# Substitutions in a minibinder against bacterial phospholipase D

A phenylalanine stood at one end of the binding site on bacterial phospholipase D, offering an aromatic ring beside an exposed β-strand and a patch of aliphatic side chains. An 87-residue minibinder was modelled against this surface and altered one substitution at a time. All structures and outcomes here are computed predictions, and none was measured at the bench.

Target sequence: MRKAFHLSIFLLALFLAPPAGAGQALSCKVKAGFHSEGSIGDAVTQEIRQARSTVLLALYGFDNRALAEELAKIAGRGVSVSVKIDAAKSKDKKESRIVEFLKTSGVRVAPVAPEGRNHNKFAVIDQAKVITGSYNWTLKAEKNWENVLILDCPELAAMYAKEWEAIR

Starting binder: MTEDEYDALSLIEQLEVVLEFVLEAAREHLERTGSPEPAEFDVSLTPNPDGSISPDGNHPIYTLVITGPDDPDRPLNDPFRRWLRRR

Structure prediction before any mutation:
Amino acid sequence: MRKAFHLSIFLLALFLAPPAGAGQALSCKVKAGFHSEGSIGDAVTQEIRQARSTVLLALYGFDNRALAEELAKIAGRGVSVSVKIDAAKSKDKKESRIVEFLKTSGVRVAPVAPEGRNHNKFAVIDQAKVITGSYNWTLKAEKNWENVLILDCPELAAMYAKEWEAIR
Amino acid sequence: MTEDEYDALSLIEQLEVVLEFVLEAAREHLERTGSPEPAEFDVSLTPNPDGSISPDGNHPIYTLVITGPDDPDRPLNDPFRRWLRRR
Repeated sequence: MRKAFHLSIFLLALFLAPPAGAGQALSCKVKAGFHSEGSIGDAVTQEIRQARSTVLLALYGFDNRALAEELAKIAGRGVSVSVKIDAAKSKDKKESRIVEFLKTSGVRVAPVAPEGRNHNKFAVIDQAKVITGSYNWTLKAEKNWENVLILDCPELAAMYAKEWEAIR
Repeated sequence: MTEDEYDALSLIEQLEVVLEFVLEAAREHLERTGSPEPAEFDVSLTPNPDGSISPDGNHPIYTLVITGPDDPDRPLNDPFRRWLRRR
């Protein structure tokens, strides 16, 4: 009896140690779209509307008022929305208006000034979903040849969230 | 790319290679069908249950499963392996 109790405590400690050679698993649901085949802005809009808890955005260009209004709507229902936008780009006339609107709508907006540009175009939604590709959140991007990936993939979302935190 | 080179990639790097293939497959699907909606795929990478280790020794060999929008019961693994050899 006393040997079994000590062995049980020891086995609990060993059980908490990660097994040697164990690997992570990854499972993704992927949506892939192109401008030539449909509207990327509509696909992005649908994903934003489904956000339940958090949205992290790293954007270069952002002058699309309809997308800004979708962010304001989800922020209004309690979703935590944070935007990192390229500092120089955010001073353009159209972008500065979007930044002002978002700030008055309860969205956190941080201009970022790395040694190049913040040329990212990605979103992390609910710590589980990533939107990435070439699509700027601009009206011009609706007319450009662009691509988008929408990945329901928590492991990838964690990687993108870590990158988002690092952008300065 | 050889299969050994691919198997030596980290889990996320393997996903990135798979996503290159998925983008090509999506374009072909959308061109063929004319669908206005994005093409949908499922991708999984799971450690092989046999405990096999990558060529560089840093992680397990992963079992890949790709399913596409045409037939969810028919994986795209063979098309992916053919594409990978040409990559």

The binder's first strand paired with the target's, with Ala39, Phe41, Val43 and Leu45 making backbone hydrogen bonds to target Ala32, Val30, Cys28 and Leu26, respectively. Its second helix lay alongside, reaching from target Leu26 and Met159 to the phenylalanine, Phe34. Each trial was compared with the current lead, meaning the best design up to that point.

## Trial 1: Leu19→Trp

Binder Leu19, in the middle of the interface helix, rested against target Val30 and Leu151. Tryptophan there made a better predicted binder, which became the current lead.

The indole kept both contacts and added target Cys28 and Leu149. Nearby, binder Leu23 reached target Asn147, while binder Leu11 and Leu15 lost touch with target Leu26 and Cys28, respectively. The larger ring probably covered the hydrophobic patch more fully.

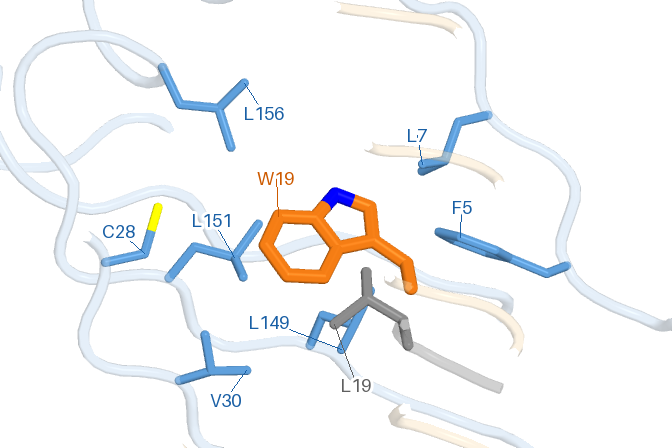
Leu19→Trp, with the old side chain in gray, the new one in orange and target residues, including Cys28, Val30, Leu149 and Leu151, in blue. Throughout, dashed lines are the polar contacts of just the one model drawn; the text follows the consensus of the predictions, so the two can differ.

## Trial 2: Glu16→Leu

Glu16, a turn earlier on the binder helix, had no consistent contact with the target. With leucine in its place, computed binding went down sharply.

Leucine found no steady partner either, so the contacts do not explain the loss. One possibility is that this position was exposed enough to prefer a charged side chain.

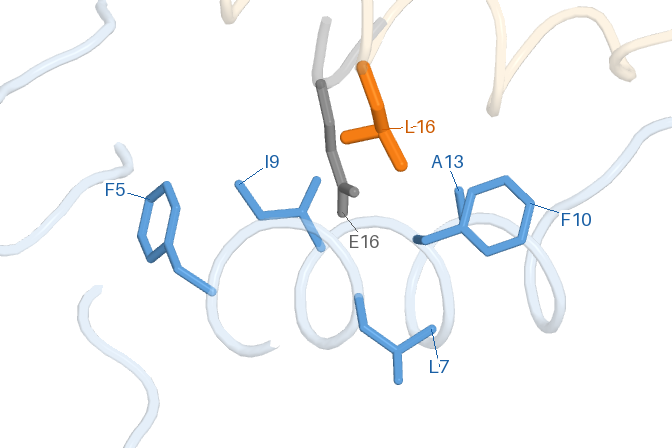
Glu16→Leu, shown with target Phe5, Leu7, Ile9, Phe10 and Ala13.

## Trial 3: Trp19→Ile

In the current lead, Trp19 spanned target Cys28, Val30, Leu149 and Leu151. The isoleucine variant ranked far lower, and tryptophan stayed.

Ile19 reached only Leu151, and the binder shifted. Its Leu11 and Leu15 regained their earlier contacts, but its Leu23 came away from target Phe34 and Asn147. With leucine and isoleucine both below tryptophan, this patch seemed to need breadth as well as hydrophobicity.

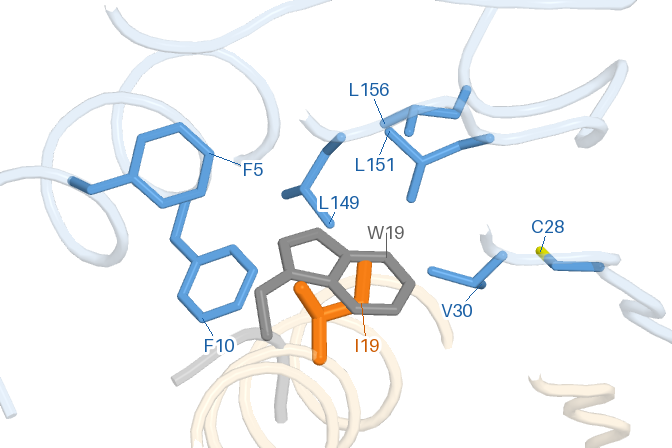
Trp19→Ile, shown with target Cys28, Val30, Leu149 and Leu151.

## Trial 4: Ala39→Ile

Binder Ala39 began the paired strand, hydrogen-bonded through its backbone to target Ala32. Isoleucine left computed binding essentially unchanged and was not carried forward.

The backbone bond persisted, and binder Glu37 gained contacts with target Gly33 and Phe34, including a hydrogen bond to the Phe34 backbone. Extra contacts alone did not ensure a higher rank.

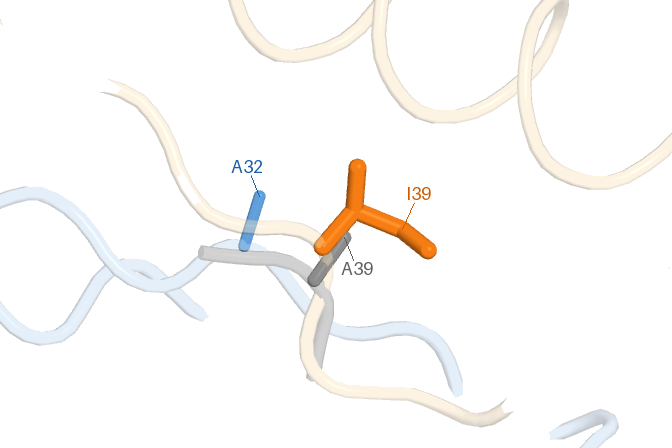
Ala39→Ile beside target Ala32.

## Trial 5: Arg27→Val

Toward the far end of the helix, binder Arg27 lay against target Phe34. Valine scored below the current lead.

It still touched the ring, but a short branched side chain may cover an aromatic face less well than arginine's long stem and flat guanidinium group. Valine is also less comfortable in helices.

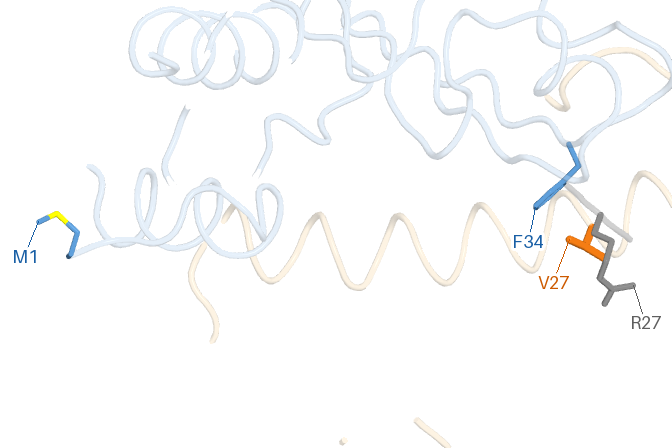
Arg27→Val, shown with target Met1 and Phe34.

## Trial 6: Leu23→Glu

Binder Leu23, a helical turn beyond Trp19, nestled among target Phe34, Asn147 and Leu149. Glutamate was expected to hurt binding severely.

The variant could not be placed reliably on the target. A likely cause was the cost of stripping water from a carboxylate to bury it in a largely nonpolar site.

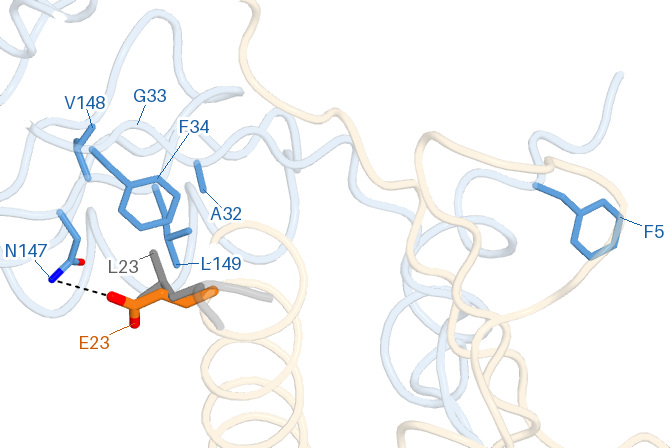
Leu23→Glu, shown with target Phe34, Asn147 and Leu149.

## Trial 7: Leu45→Tyr

Binder Leu45 held the other end of the strand pairing through a backbone hydrogen bond to target Leu26. Tyrosine produced a far poorer predicted binder.

No dependable binding arrangement emerged. Although tyrosine has the same backbone groups, its bulky, polar-tipped ring may have fitted badly where leucine had supported the strand.

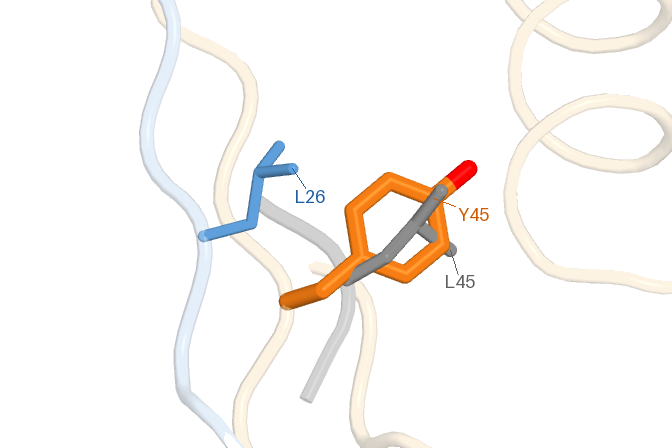
Leu45→Tyr beside target Leu26.

## Trial 8: Ala26→Trp

The methyl group of Ala26, on the binder helix, touched target Ala32. Computed binding fell steeply with tryptophan.

The binder's position became uncertain, probably because the helix passed too close to the target here to admit an indole. The residue that suited position 19 was no general remedy.

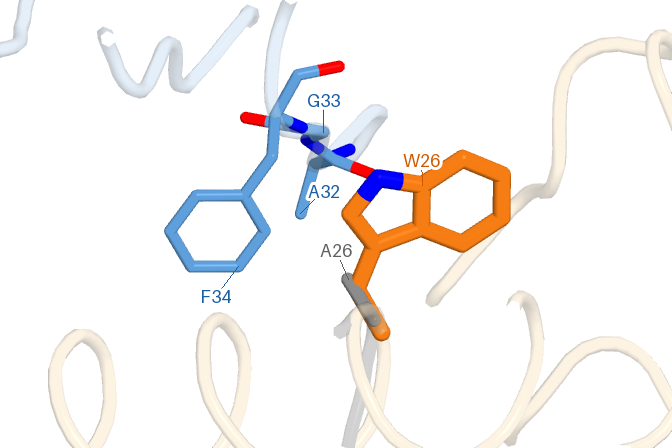
Ala26→Trp, laid onto the earlier design's pose, with target Ala32, Gly33 and Phe34.

## Trial 9: Glu20→Gly

Glu20 sat in the binder helix without a lasting target contact. The glycine variant ranked lower.

Glycine made no steady contact either, but its neighbours rearranged. Binder Ile12 and Trp19 reached target Tyr160, the latter by a hydrogen bond, and binder Leu15 traded target Leu26 for Leu156. Glycine's flexibility may have loosened the helix that presented these side chains.

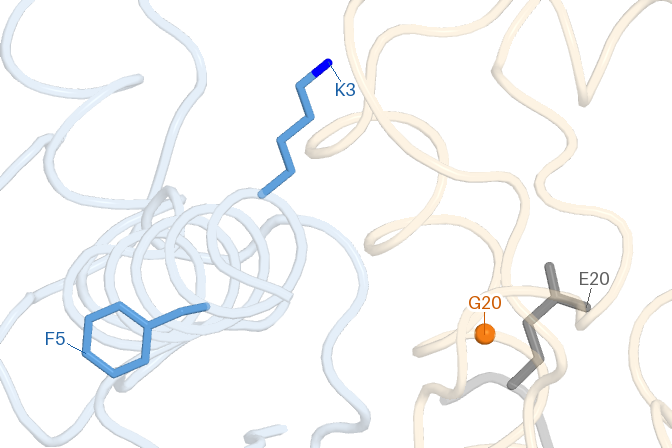
Glu20→Gly, shown with target Lys3 and Phe5.

## Trial 10: Val22→Leu

Val22, on the binder helix, only grazed target Val30, Ala32 and Leu149. Lengthening it to leucine was expected to hurt binding.

Leu22 did settle against Val30, so the contacts give no clear reason for the decline. The extra bulk perhaps crowded an already snug space.

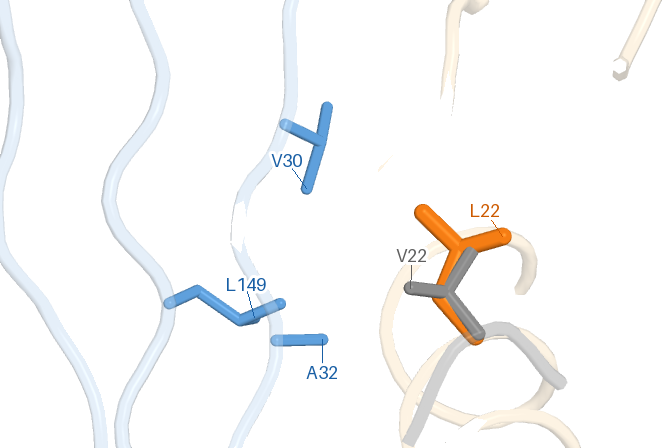
Val22→Leu, shown with target Val30, Ala32 and Leu149.

## Trial 11: Leu45→Gln

Binder Leu45, the backbone partner of target Leu26, was next replaced by glutamine. This variant scored far below the current lead.

The hydrogen bond survived, although binder Pro47 lost contact with target Gln24. Together with the tyrosine result, this suggested that an aliphatic side chain helped seat this end of the strand.

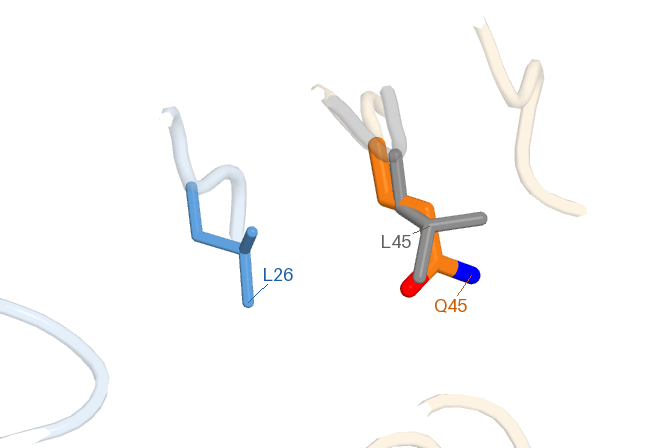
Leu45→Gln beside target Leu26.

## Trial 12: Ile12→Glu

Early in the helix, binder Ile12 made only glancing contact with target Leu156 and Met159. Computed binding went up with glutamate, and this variant, still carrying Trp19, became the current lead.

Glu12 merely brushed target Ala13, so no new bond accounted for the gain. Plausibly, a helix-friendly charged residue suited the rim of the interface better than an underused hydrophobic one.

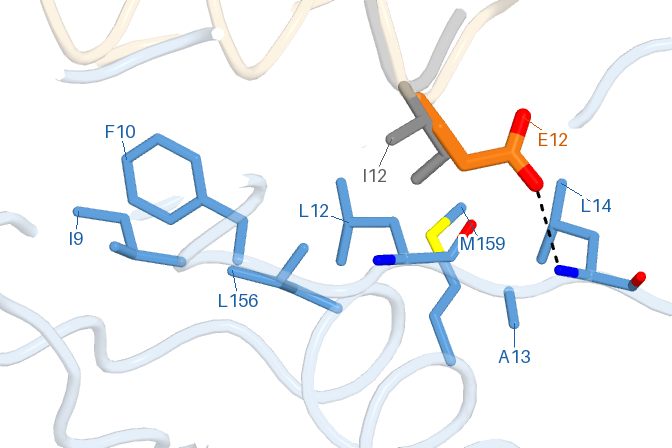
Ile12→Glu, shown with target Ala13, Leu156 and Met159.

## Trial 13: Arg27→Tyr

Binder Arg27 still leaned on target Phe34 in the current lead. Tyrosine at this position ranked far lower.

Tyr27 kept the contact and binder Ala26 also met Phe34, leaving the size of the drop unexplained. Since valine had also ranked lower, arginine's charge or flexible reach may have mattered.

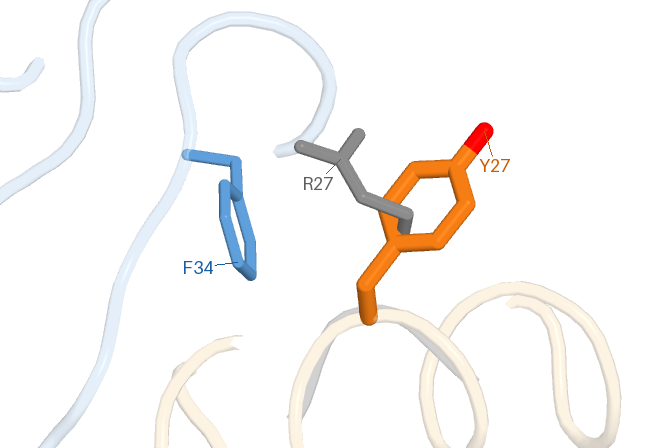
Arg27→Tyr beside target Phe34.

## Trial 14: Glu16→Phe

In the current lead, binder Glu16 now touched target Phe5. Substituting phenylalanine gave a poorer predicted binder.

Phe16 held no consistent target contact, though binder Ser44 picked up target Ser27. As with leucine, a hydrophobic group found no partner here, which fitted a preference for a polar residue.

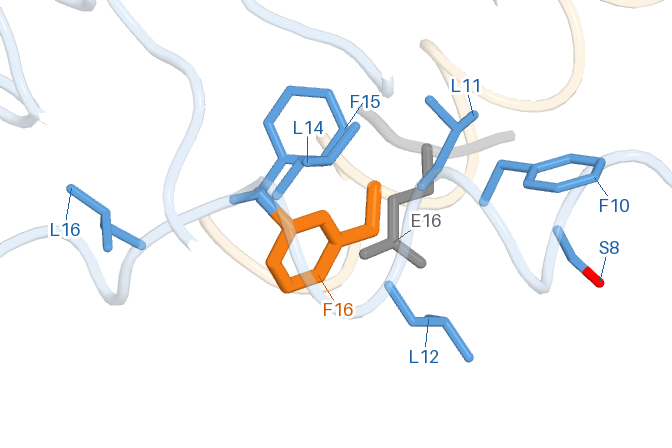
Glu16→Phe, shown with target residues including Phe10, Leu11, Leu12 and Phe15.

## Trial 15: Val43→Asn

Binder Val43, in the middle of the paired strand, shared a backbone hydrogen bond with target Cys28. Asparagine sent computed binding far down.

The complex no longer had a trustworthy geometry. Valine favors β-strands and tolerates burial, whereas asparagine is poorer at both, so the substitution probably undermined the pairing.

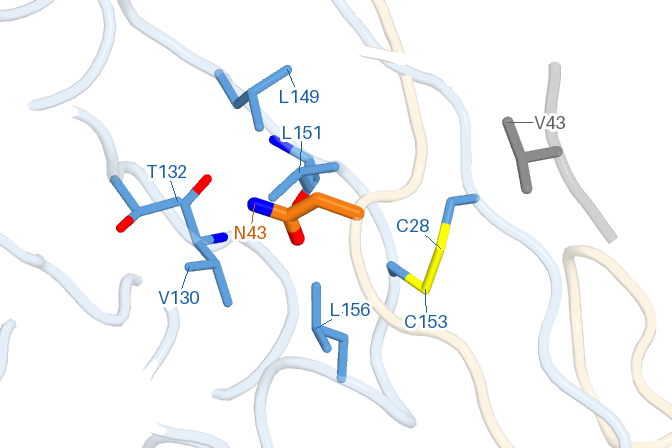
Val43→Asn, laid onto the earlier design's pose, with target Cys28, Leu151, Cys153 and Leu156.

## The final design: Ile12→Glu + Leu19→Trp

The best design overall came from trial 12. It ranked higher than the starting binder, and its interface was predicted with confidence.

Final binder: MTEDEYDALSLEEQLEVVWEFVLEAAREHLERTGSPEPAEFDVSLTPNPDGSISPDGNHPIYTLVITGPDDPDRPLNDPFRRWLRRR

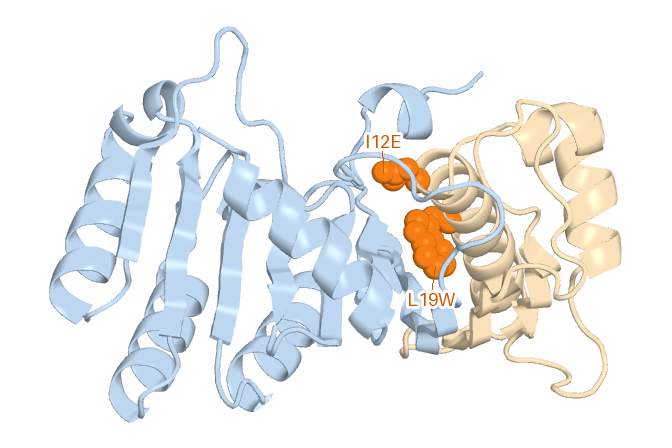
The whole final complex, with the target in pale blue, the binder in pale orange and its Glu12 and Trp19 side chains as orange spheres.

## What this target wants from a binder

The predictions favored a strand paired with target Leu26 to Ala32 through binder positions 39, 41, 43 and 45, accompanied by a salt bridge from binder Asp42 to target Lys29. Side chains mattered even where the bonds were made by backbone. Binder Val43 and Leu45 were much preferred to the more polar replacements tried, while position 39 accepted alanine or isoleucine.

On the binder helix, they favored a broad aromatic at 19 over target Cys28, Val30, Leu149 and Leu151, with leucine at 23 and arginine at 27 against target Phe34. Compact residues suited binder positions 22 and 26, and glutamate suited the peripheral positions 12, 16 and 20. The changes to avoid, by these predictions, were a smaller residue at 19, negative charge at 23, added bulk at 22 or 26, valine or tyrosine at 27, hydrophobic residues at 16 and glycine at 20.